Side-chain replacements in an antibody Fv against a rhodanese-related sulfurtransferase

The starting design was an antibody Fv that sat across the C-terminal tail and neighbouring loops and helices of a rhodanese-related sulfurtransferase from Actinomycetes. Every structure here, and every gain, loss or tie in binding, was computed rather than measured.

Target: MTEATITRLLAEARRGLDRLTPADAYVAQQGGALLVDVRREDQRERFGAPPGALPIDLTILEWRLDPTSPWRLPLAVAGLRPVVFCQEGFSSSLAAARLQALGLTGATDIDGGFGAWAAAGLPVADTLPERVF

Starting design: VH: EVQLLESGGGLVQPGGSLRLSCAASGFTISSYDMSWVRQAPGKGLEWVSVIRKDSGKTYYADSVKGRFTISRDNSKNTLYLQMNSLRAEDTAVYYCTTYEIDFMLIPMDYWGQGTLVTVSS VL: DIVMTQSPLSLPVTPGEPASISCRSSQSLLGTSGYILLDWYLQKPGQSPQLLIYLLEYRASGVPDRFSGSGSGTDFTLKISRVEAEDVGVYYCMQSYHYKTTFGQGTKLEIK

The two are predicted to dock like this:
Amino acid sequence: MTEATITRLLAEARRGLDRLTPADAYVAQQGGALLVDVRREDQRERFGAPPGALPIDLTILEWRLDPTSPWRLPLAVAGLRPVVFCQEGFSSSLAAARLQALGLTGATDIDGGFGAWAAAGLPVADTLPERVF
Amino acid sequence: EVQLLESGGGLVQPGGSLRLSCAASGFTISSYDMSWVRQAPGKGLEWVSVIRKDSGKTYYADSVKGRFTISRDNSKNTLYLQMNSLRAEDTAVYYCTTYEIDFMLIPMDYWGQGTLVTVSS
Amino acid sequence: DIVMTQSPLSLPVTPGEPASISCRSSQSLLGTSGYILLDWYLQKPGQSPQLLIYLLEYRASGVPDRFSGSGSGTDFTLKISRVEAEDVGVYYCMQSYHYKTTFGQGTKLEIK
Repeated sequence: MTEATITRLLAEARRGLDRLTPADAYVAQQGGALLVDVRREDQRERFGAPPGALPIDLTILEWRLDPTSPWRLPLAVAGLRPVVFCQEGFSSSLAAARLQALGLTGATDIDGGFGAWAAAGLPVADTLPERVF
Repeated sequence: EVQLLESGGGLVQPGGSLRLSCAASGFTISSYDMSWVRQAPGKGLEWVSVIRKDSGKTYYADSVKGRFTISRDNSKNTLYLQMNSLRAEDTAVYYCTTYEIDFMLIPMDYWGQGTLVTVSS
Repeated sequence: DIVMTQSPLSLPVTPGEPASISCRSSQSLLGTSGYILLDWYLQKPGQSPQLLIYLLEYRASGVPDRFSGSGSGTDFTLKISRVEAEDVGVYYCMQSYHYKTTFGQGTKLEIK
């Protein structure tokens, strides 16, 4: 069986990423990196989320974090270090590569996604979530 | 045009039950967080409950938790509030609301006209 | 729960003069996004509440520019540069930081 095209594209996307283990992502967050949760709302409510992670729908991610976008979040400035995660660590690698293409050169993702974060015993909030726009 | 119309209010004795309805038109109820907010006569606004759009997860004010249940019927585009074990302090006008700000910073903030619930012997 | 405290609770104003309403939250309303999740509502006599200001400083559609919001993470101010007769009603601050929202007590603005 030949390798699926998406598997090759994922590998290509990851070559430019300094992917973080969950533990390293936690340390990076303490140093000012922004954890960006691109999971669906029902996944966050079912499984919880890292405290301080910012939910952004994957479909609008680039427009919210591009510093030149008129729809940018106030925090979306040059030098932002987004650490993107999904549930398993696949779509987040593609998203992080796209953020690097926008000029957010410190963008990366969490190896293994939220699943690996939780398995590492890192903090998970199951409390009332912050409202996101 | 968006409209929210509450119904089901009335006079009820302490310990009784009522079910409020909120008929929505001009939008699909399952696409927005839907809330109940109440206002006792001559008093301020008090948030009561919300049902989240995608997950359907519910949250309640402590004053009503365990007694009130928010729900929705997407086929009827209608929001409900089941109120059990009613107390005098539940006397209020009950508003059905929706609140959302999209990523273009356009707010979707709609309120119904309210329905009066009076809890009295 | 996040407690919202408004002052004054009653505000008589001469038409054409400025008015200022204060709101304080029991915790910071600065979201991870960088928005301050504080809204202002106006309830005119006999009407349902209407959104006036959202995310601290943005005016809802149709709201005149004489209304402005400002503040920090815990201290917020609504200003009306020149009060008009149509501005009478009760003003509420509301935190939108959590899905479990809370309102201030309300400030009744009246014409002297």

Binder residues carry H: or L: for the heavy or light chain, and target residues have no prefix. Numbering is sequential along each chain and follows no antibody scheme.

The light-chain loops followed the tail from L128 to F133, with CDR-L1 also reaching L54 and the L73 to L75 loop. In the heavy chain, H:R52 formed salt bridges with E41 and E45, H:D33 paired with R131, and H:F103 lay against I60, R64 and W71. Each trial began from the best design so far, the working design.

The first trial combined L:G34D and L:Y99L, and the binder was predicted to hold the target about as before. The aspartate leaned on P74 and L75, which glycine had only grazed, and leucine kept the tyrosine's contacts with P129 and R131. The H:D33 salt bridge was lost. Neither replacement was kept.

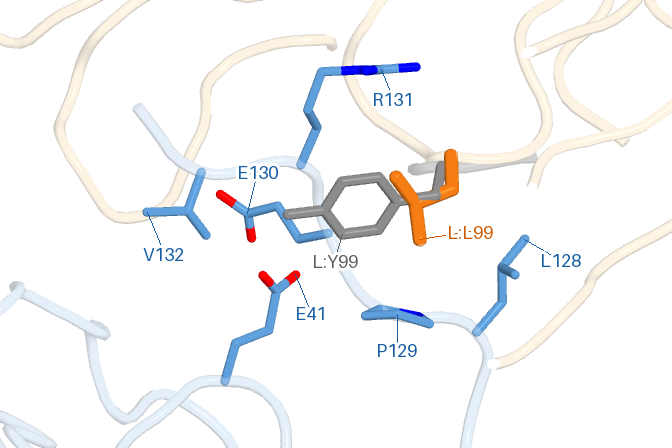
L:Y99L near P129 and R131, with the old side chain gray, the new one orange and target residues blue. Each close-up shows one of several predicted models, with close polar atoms joined by dashes; the text counts only contacts that most of the models share.

With L:L37Y, the modelled complex seemed more tightly bound. Leucine had touched only F133, whereas tyrosine also lay along E130 and R131, hydrogen bonding to E130 and the R131 backbone. Nearby, L:S33 gained hydrogen bonds to E130 and L:Y35 to R64, although the H:D33 salt bridge disappeared. A ring with a polar tip probably suited this partly aromatic, partly charged stretch. This became the working design.

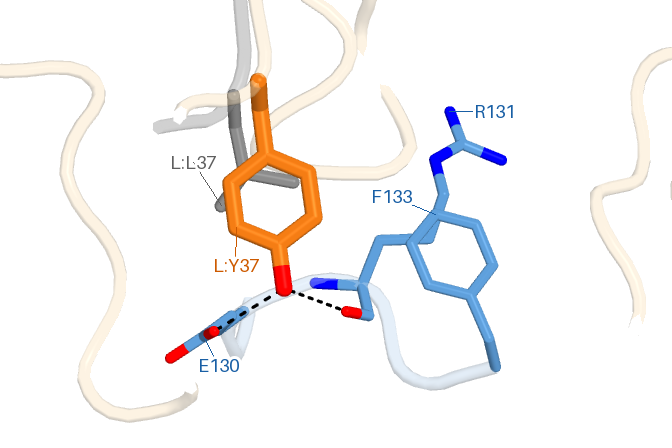
L:L37Y beside target E130, R131 and F133.

With H:D33N and L:Y99I in place, predicted binding stayed about level. H:D33 had by now only brushed R131, and asparagine made no lasting contact. Isoleucine gave up the tyrosine's close fit with P129 and R131, suggesting that these contacts mattered little. The working design was unchanged.

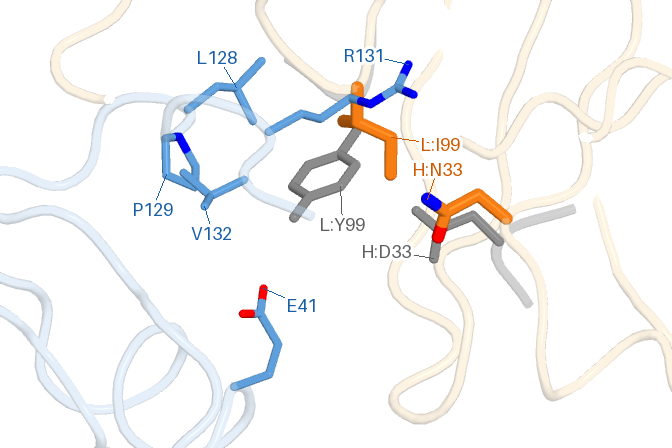
L:Y99I and H:D33N with target L128, P129 and R131.

H:K57R on its own made no real difference to computed binding. Arginine rested against E45 as lysine had, one long cationic side chain standing in for another, and it was not adopted.

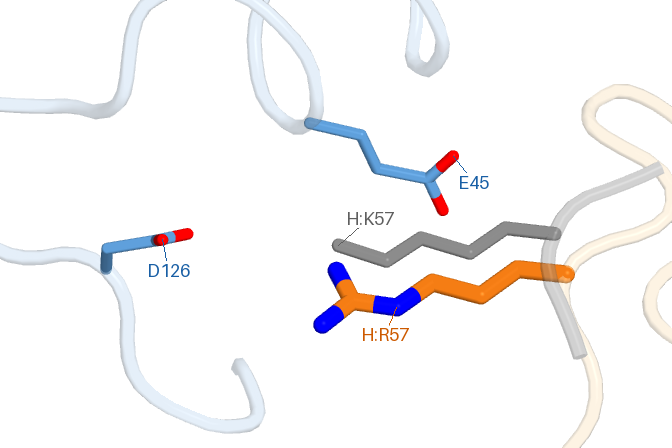
H:K57R with target E45 and D126.

When H:K57R was paired with L:T32I, predicted binding surpassed that of the working design. Isoleucine kept the threonine's L54 contact and its backbone hydrogen bond to E130, and also reached G52. Arginine now hydrogen bonded to the E45 backbone. Since H:K57R alone had been neutral, the gain probably came from a better nonpolar fit beside L54, though the replacements may have cooperated. Both were carried forward.

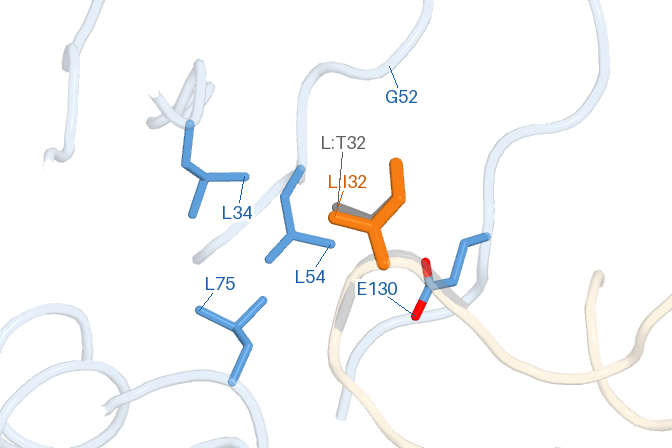
L:T32I among target G52, L54 and E130.

With L:I32N and L:Y99F, the binder was predicted to underperform the working design. Asparagine hydrogen bonded to the G52 backbone but abandoned the isoleucine's packing against G52 and L54. Phenylalanine touched L128 where tyrosine had touched R131. The lost nonpolar contact was a plausible cause, but the two changes were not separated, and both were dropped.

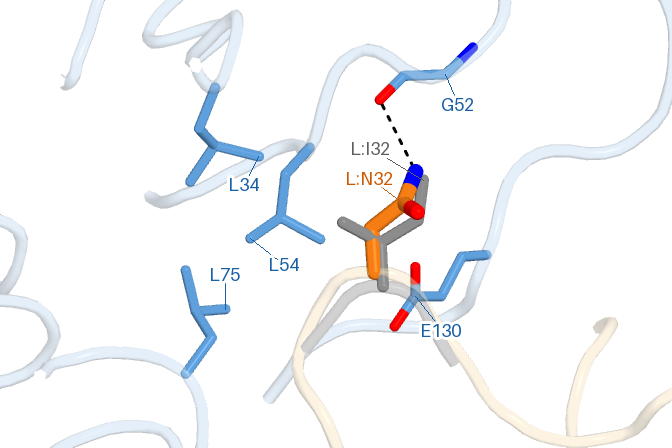
L:I32N among target G52, L54 and E130.

Once L:Y37Q was introduced, the binder was predicted to hold the target far more loosely. Glutamine preserved the hydrogen bond to the R131 backbone, but lost the bond to E130 and all the ring's packing along the tail. The links from L:S33 to E130 and L:Y35 to R64 went too, suggesting that tyrosine had also helped position its neighbours. L:Y37 stayed.

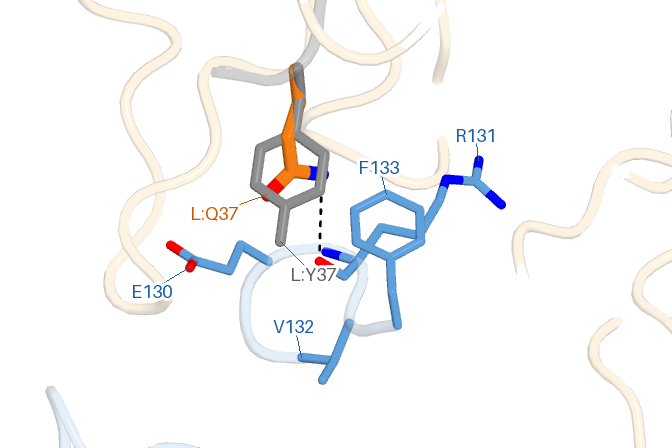
L:Y37Q beside target E130 to F133.

With L:S33Y, the modelled complex seemed more loosely bound. Serine had hydrogen bonded to E130 through both side chain and backbone, and had paired its backbone with that of L75. Tyrosine traded these for broad contact with L54, P55, L73, V132 and F133, plus hydrogen bonds to the P55 and F133 backbones. The extra surface apparently did not repay the loss, and serine was retained.

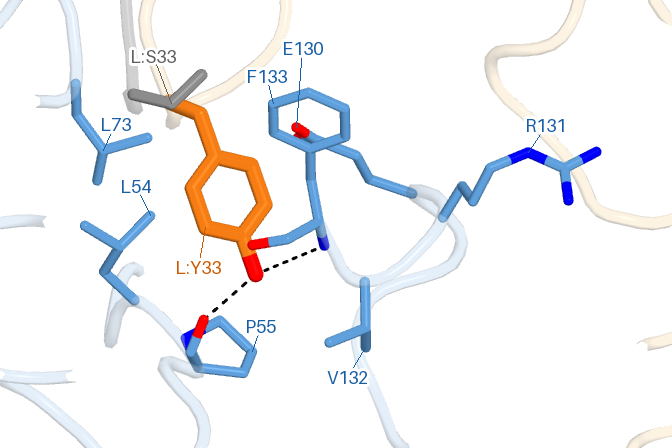
L:S33Y with target L54, P55, L73, E130 and F133.

With H:S55T and L:S33T in place, predicted binding fell. H:T55 touched D42 and E45 but lacked the serine's hydrogen bond to E45. L:T33 settled against L73 and V132 without the bonds to L75 and E130. An added methyl group thus seemed enough to upset the polar geometry at each site, though either could have caused the decline. Neither was kept.

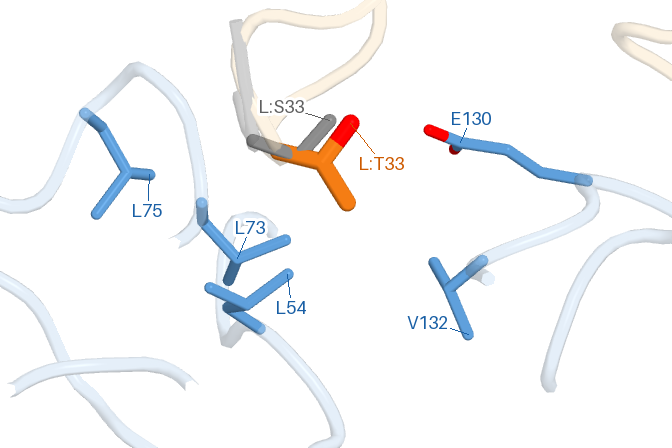
L:S33T with target L73, L75, E130 and V132.

Together, L:Y37R and L:Y99K made computed binding far worse. Arginine retained the contacts with R131 and F133 but no longer engaged E130, and L:Y35 again let go of R64. Lysine stayed against R131 and added a salt bridge to E41. The result echoed the glutamine trial at L:37, although lysine may have contributed. The pair was discarded.

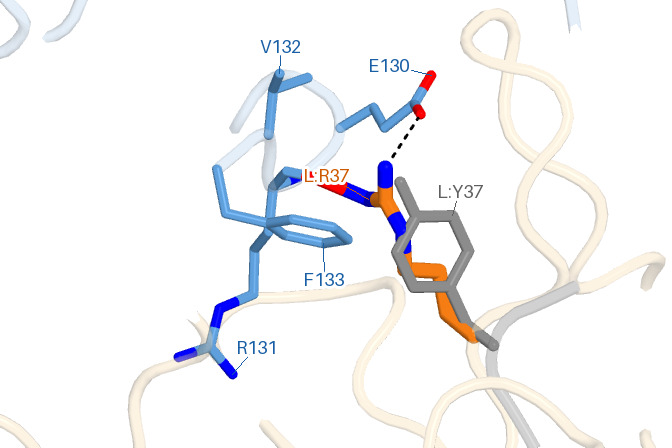
L:Y37R beside target E130 to F133.

For L:S33N with L:Y99R, predicted binding trailed far behind that of the working design. Asparagine merely touched L73, losing the serine's bonds to L75 and E130, while L:I32 and L:Y37 also lost their hydrogen bonds to E130. Arginine remained against R131 and gained a salt bridge to E41 and a bond to the E130 backbone, which apparently could not compensate. The working design stood.

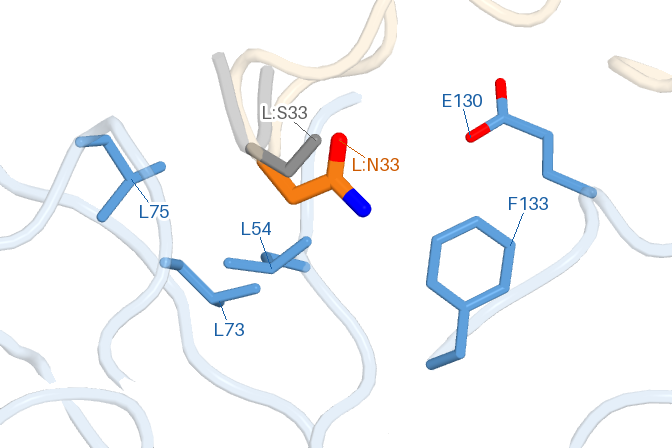
L:S33N with target L73, L75 and E130.

With L:H98Y and L:Y99R, the binder was expected roughly to match the working design. The new tyrosine met P129 where histidine had met L128, and arginine this time put its charge close to the like charge of R131. Neither was adopted, but the tolerance of L:Y99R here pointed to L:S33N as the likelier cause of the previous loss.

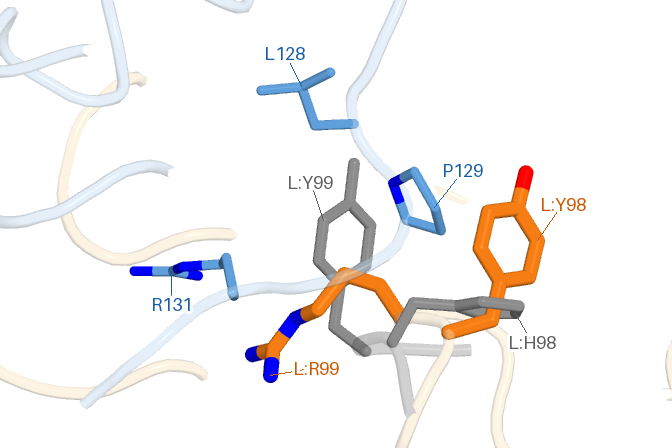
L:Y99R and L:H98Y with target L128, P129 and R131.

Once H:P107Y and L:Y97L were introduced, the binder was predicted to grip the target more tightly. Neither residue at H:107 made lasting target contact. Leucine at L:97 lost the tyrosine's packing against E130 but kept the main-chain hydrogen bond with R131. Elsewhere, H:R57 gained a salt bridge to D126 and L:S96 regained a backbone bond to R131, while H:R52 and H:R57 lost polar links to E45. These contacts did not clearly explain the gain or assign it to either replacement. Both entered the working design.

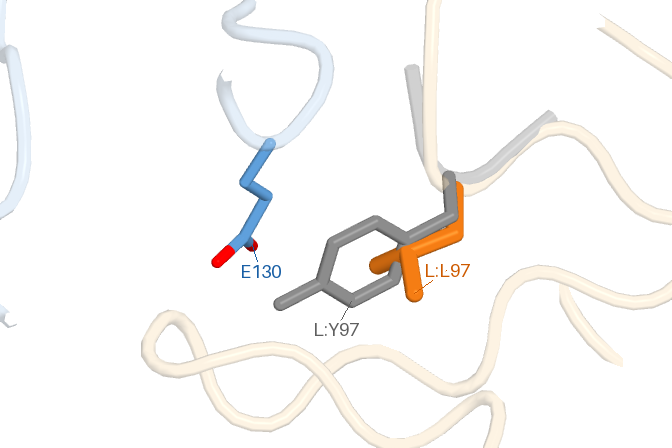
L:Y97L beside target E130.

With L:S33F, the modelled complex seemed much more loosely bound. Like tyrosine before it, phenylalanine spread over L54, P55, L73, V132 and F133 at the expense of the bonds to L75 and E130. It also had no hydroxyl to form substitutes, which may have deepened the loss. Serine remained.

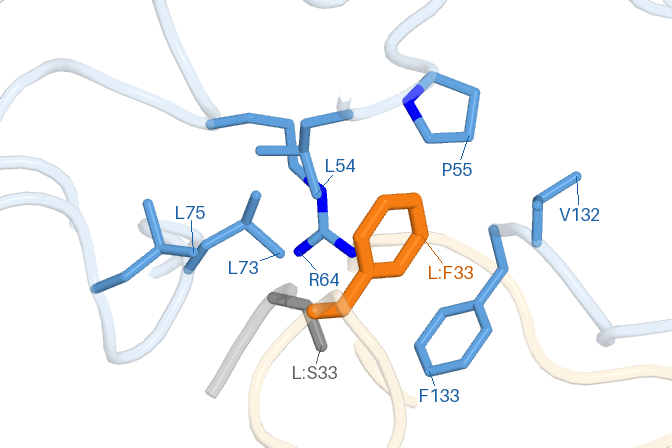
L:S33F with target L54, P55, L73, V132 and F133.

With L:L55K in place, predicted binding declined. Lysine still touched F133, but hydrogen bonds from L:Y37, L:S96 and L:H98 to R131 disappeared. A charged group was probably a poorer neighbour for the phenyl ring and may have unsettled the tail, so leucine was kept.

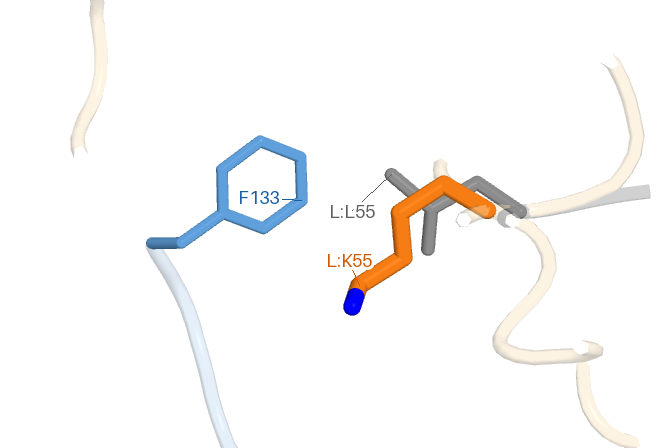
L:L55K beside target F133.

Combining L:Y35F and L:H98L made computed binding worse. Phenylalanine stayed against L73 and P74 but lost the F133 contact and, lacking a hydroxyl, the bond to R64. Leucine touched E130 instead of L128 and kept the backbone bond to R131, but could not reproduce histidine's hydrogen bonds to the L128 and P129 backbones. Either polar loss could have been responsible, and neither replacement was retained.

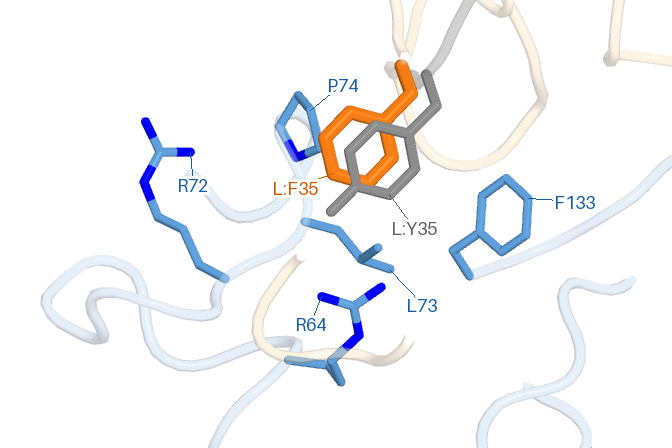
L:Y35F with target R64, L73, P74 and F133.

The best design overall carried H:K57R, H:P107Y, L:T32I, L:L37Y and L:Y97L. It was predicted to bind far better than the starting design, and its interface was modelled with confidence.

Final design: VH: EVQLLESGGGLVQPGGSLRLSCAASGFTISSYDMSWVRQAPGKGLEWVSVIRKDSGRTYYADSVKGRFTISRDNSKNTLYLQMNSLRAEDTAVYYCTTYEIDFMLIYMDYWGQGTLVTVSS VL: DIVMTQSPLSLPVTPGEPASISCRSSQSLLGISGYIYLDWYLQKPGQSPQLLIYLLEYRASGVPDRFSGSGSGTDFTLKISRVEAEDVGVYYCMQSLHYKTTFGQGTKLEIK

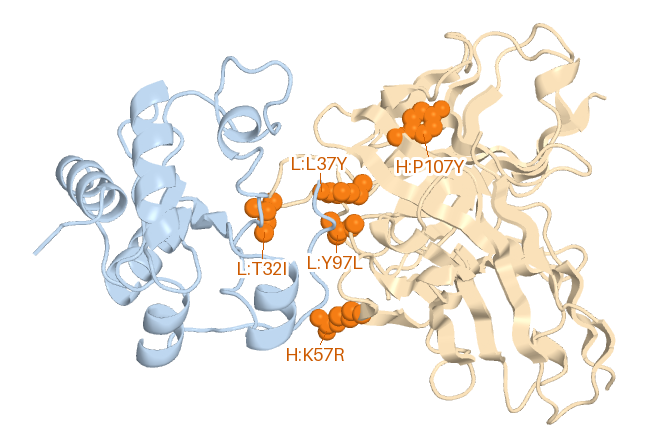
The whole final complex, with the target pale blue, the binder pale orange and side chains that differ from the start as orange spheres.

The predictions favored a binder that held the target's tail through hydrogen bonds around E130 and R131, with nonpolar contact on either side. That meant tyrosine at L:37, supplying both ring and hydroxyl, and a small serine at L:33, linking E130 and L75. Leucine at L:55 suited F133, and isoleucine at L:32 appeared to suit G52 and L54. Tyrosine at L:35 and histidine at L:98 were supported as hydrogen-bonding residues, though only as a pair. In the heavy chain, H:R52 and H:R57 met the acidic E41 and D126, and H:F103 covered I60, R64 and W71, but H:R52 and H:F103 were never varied. L:99 tolerated several side chains without evident benefit. The predictions argued against enlarging L:33, giving up the tyrosine at L:37, placing a positive charge at L:55, or trading the hydrogen bonds around E130 for more contact surface.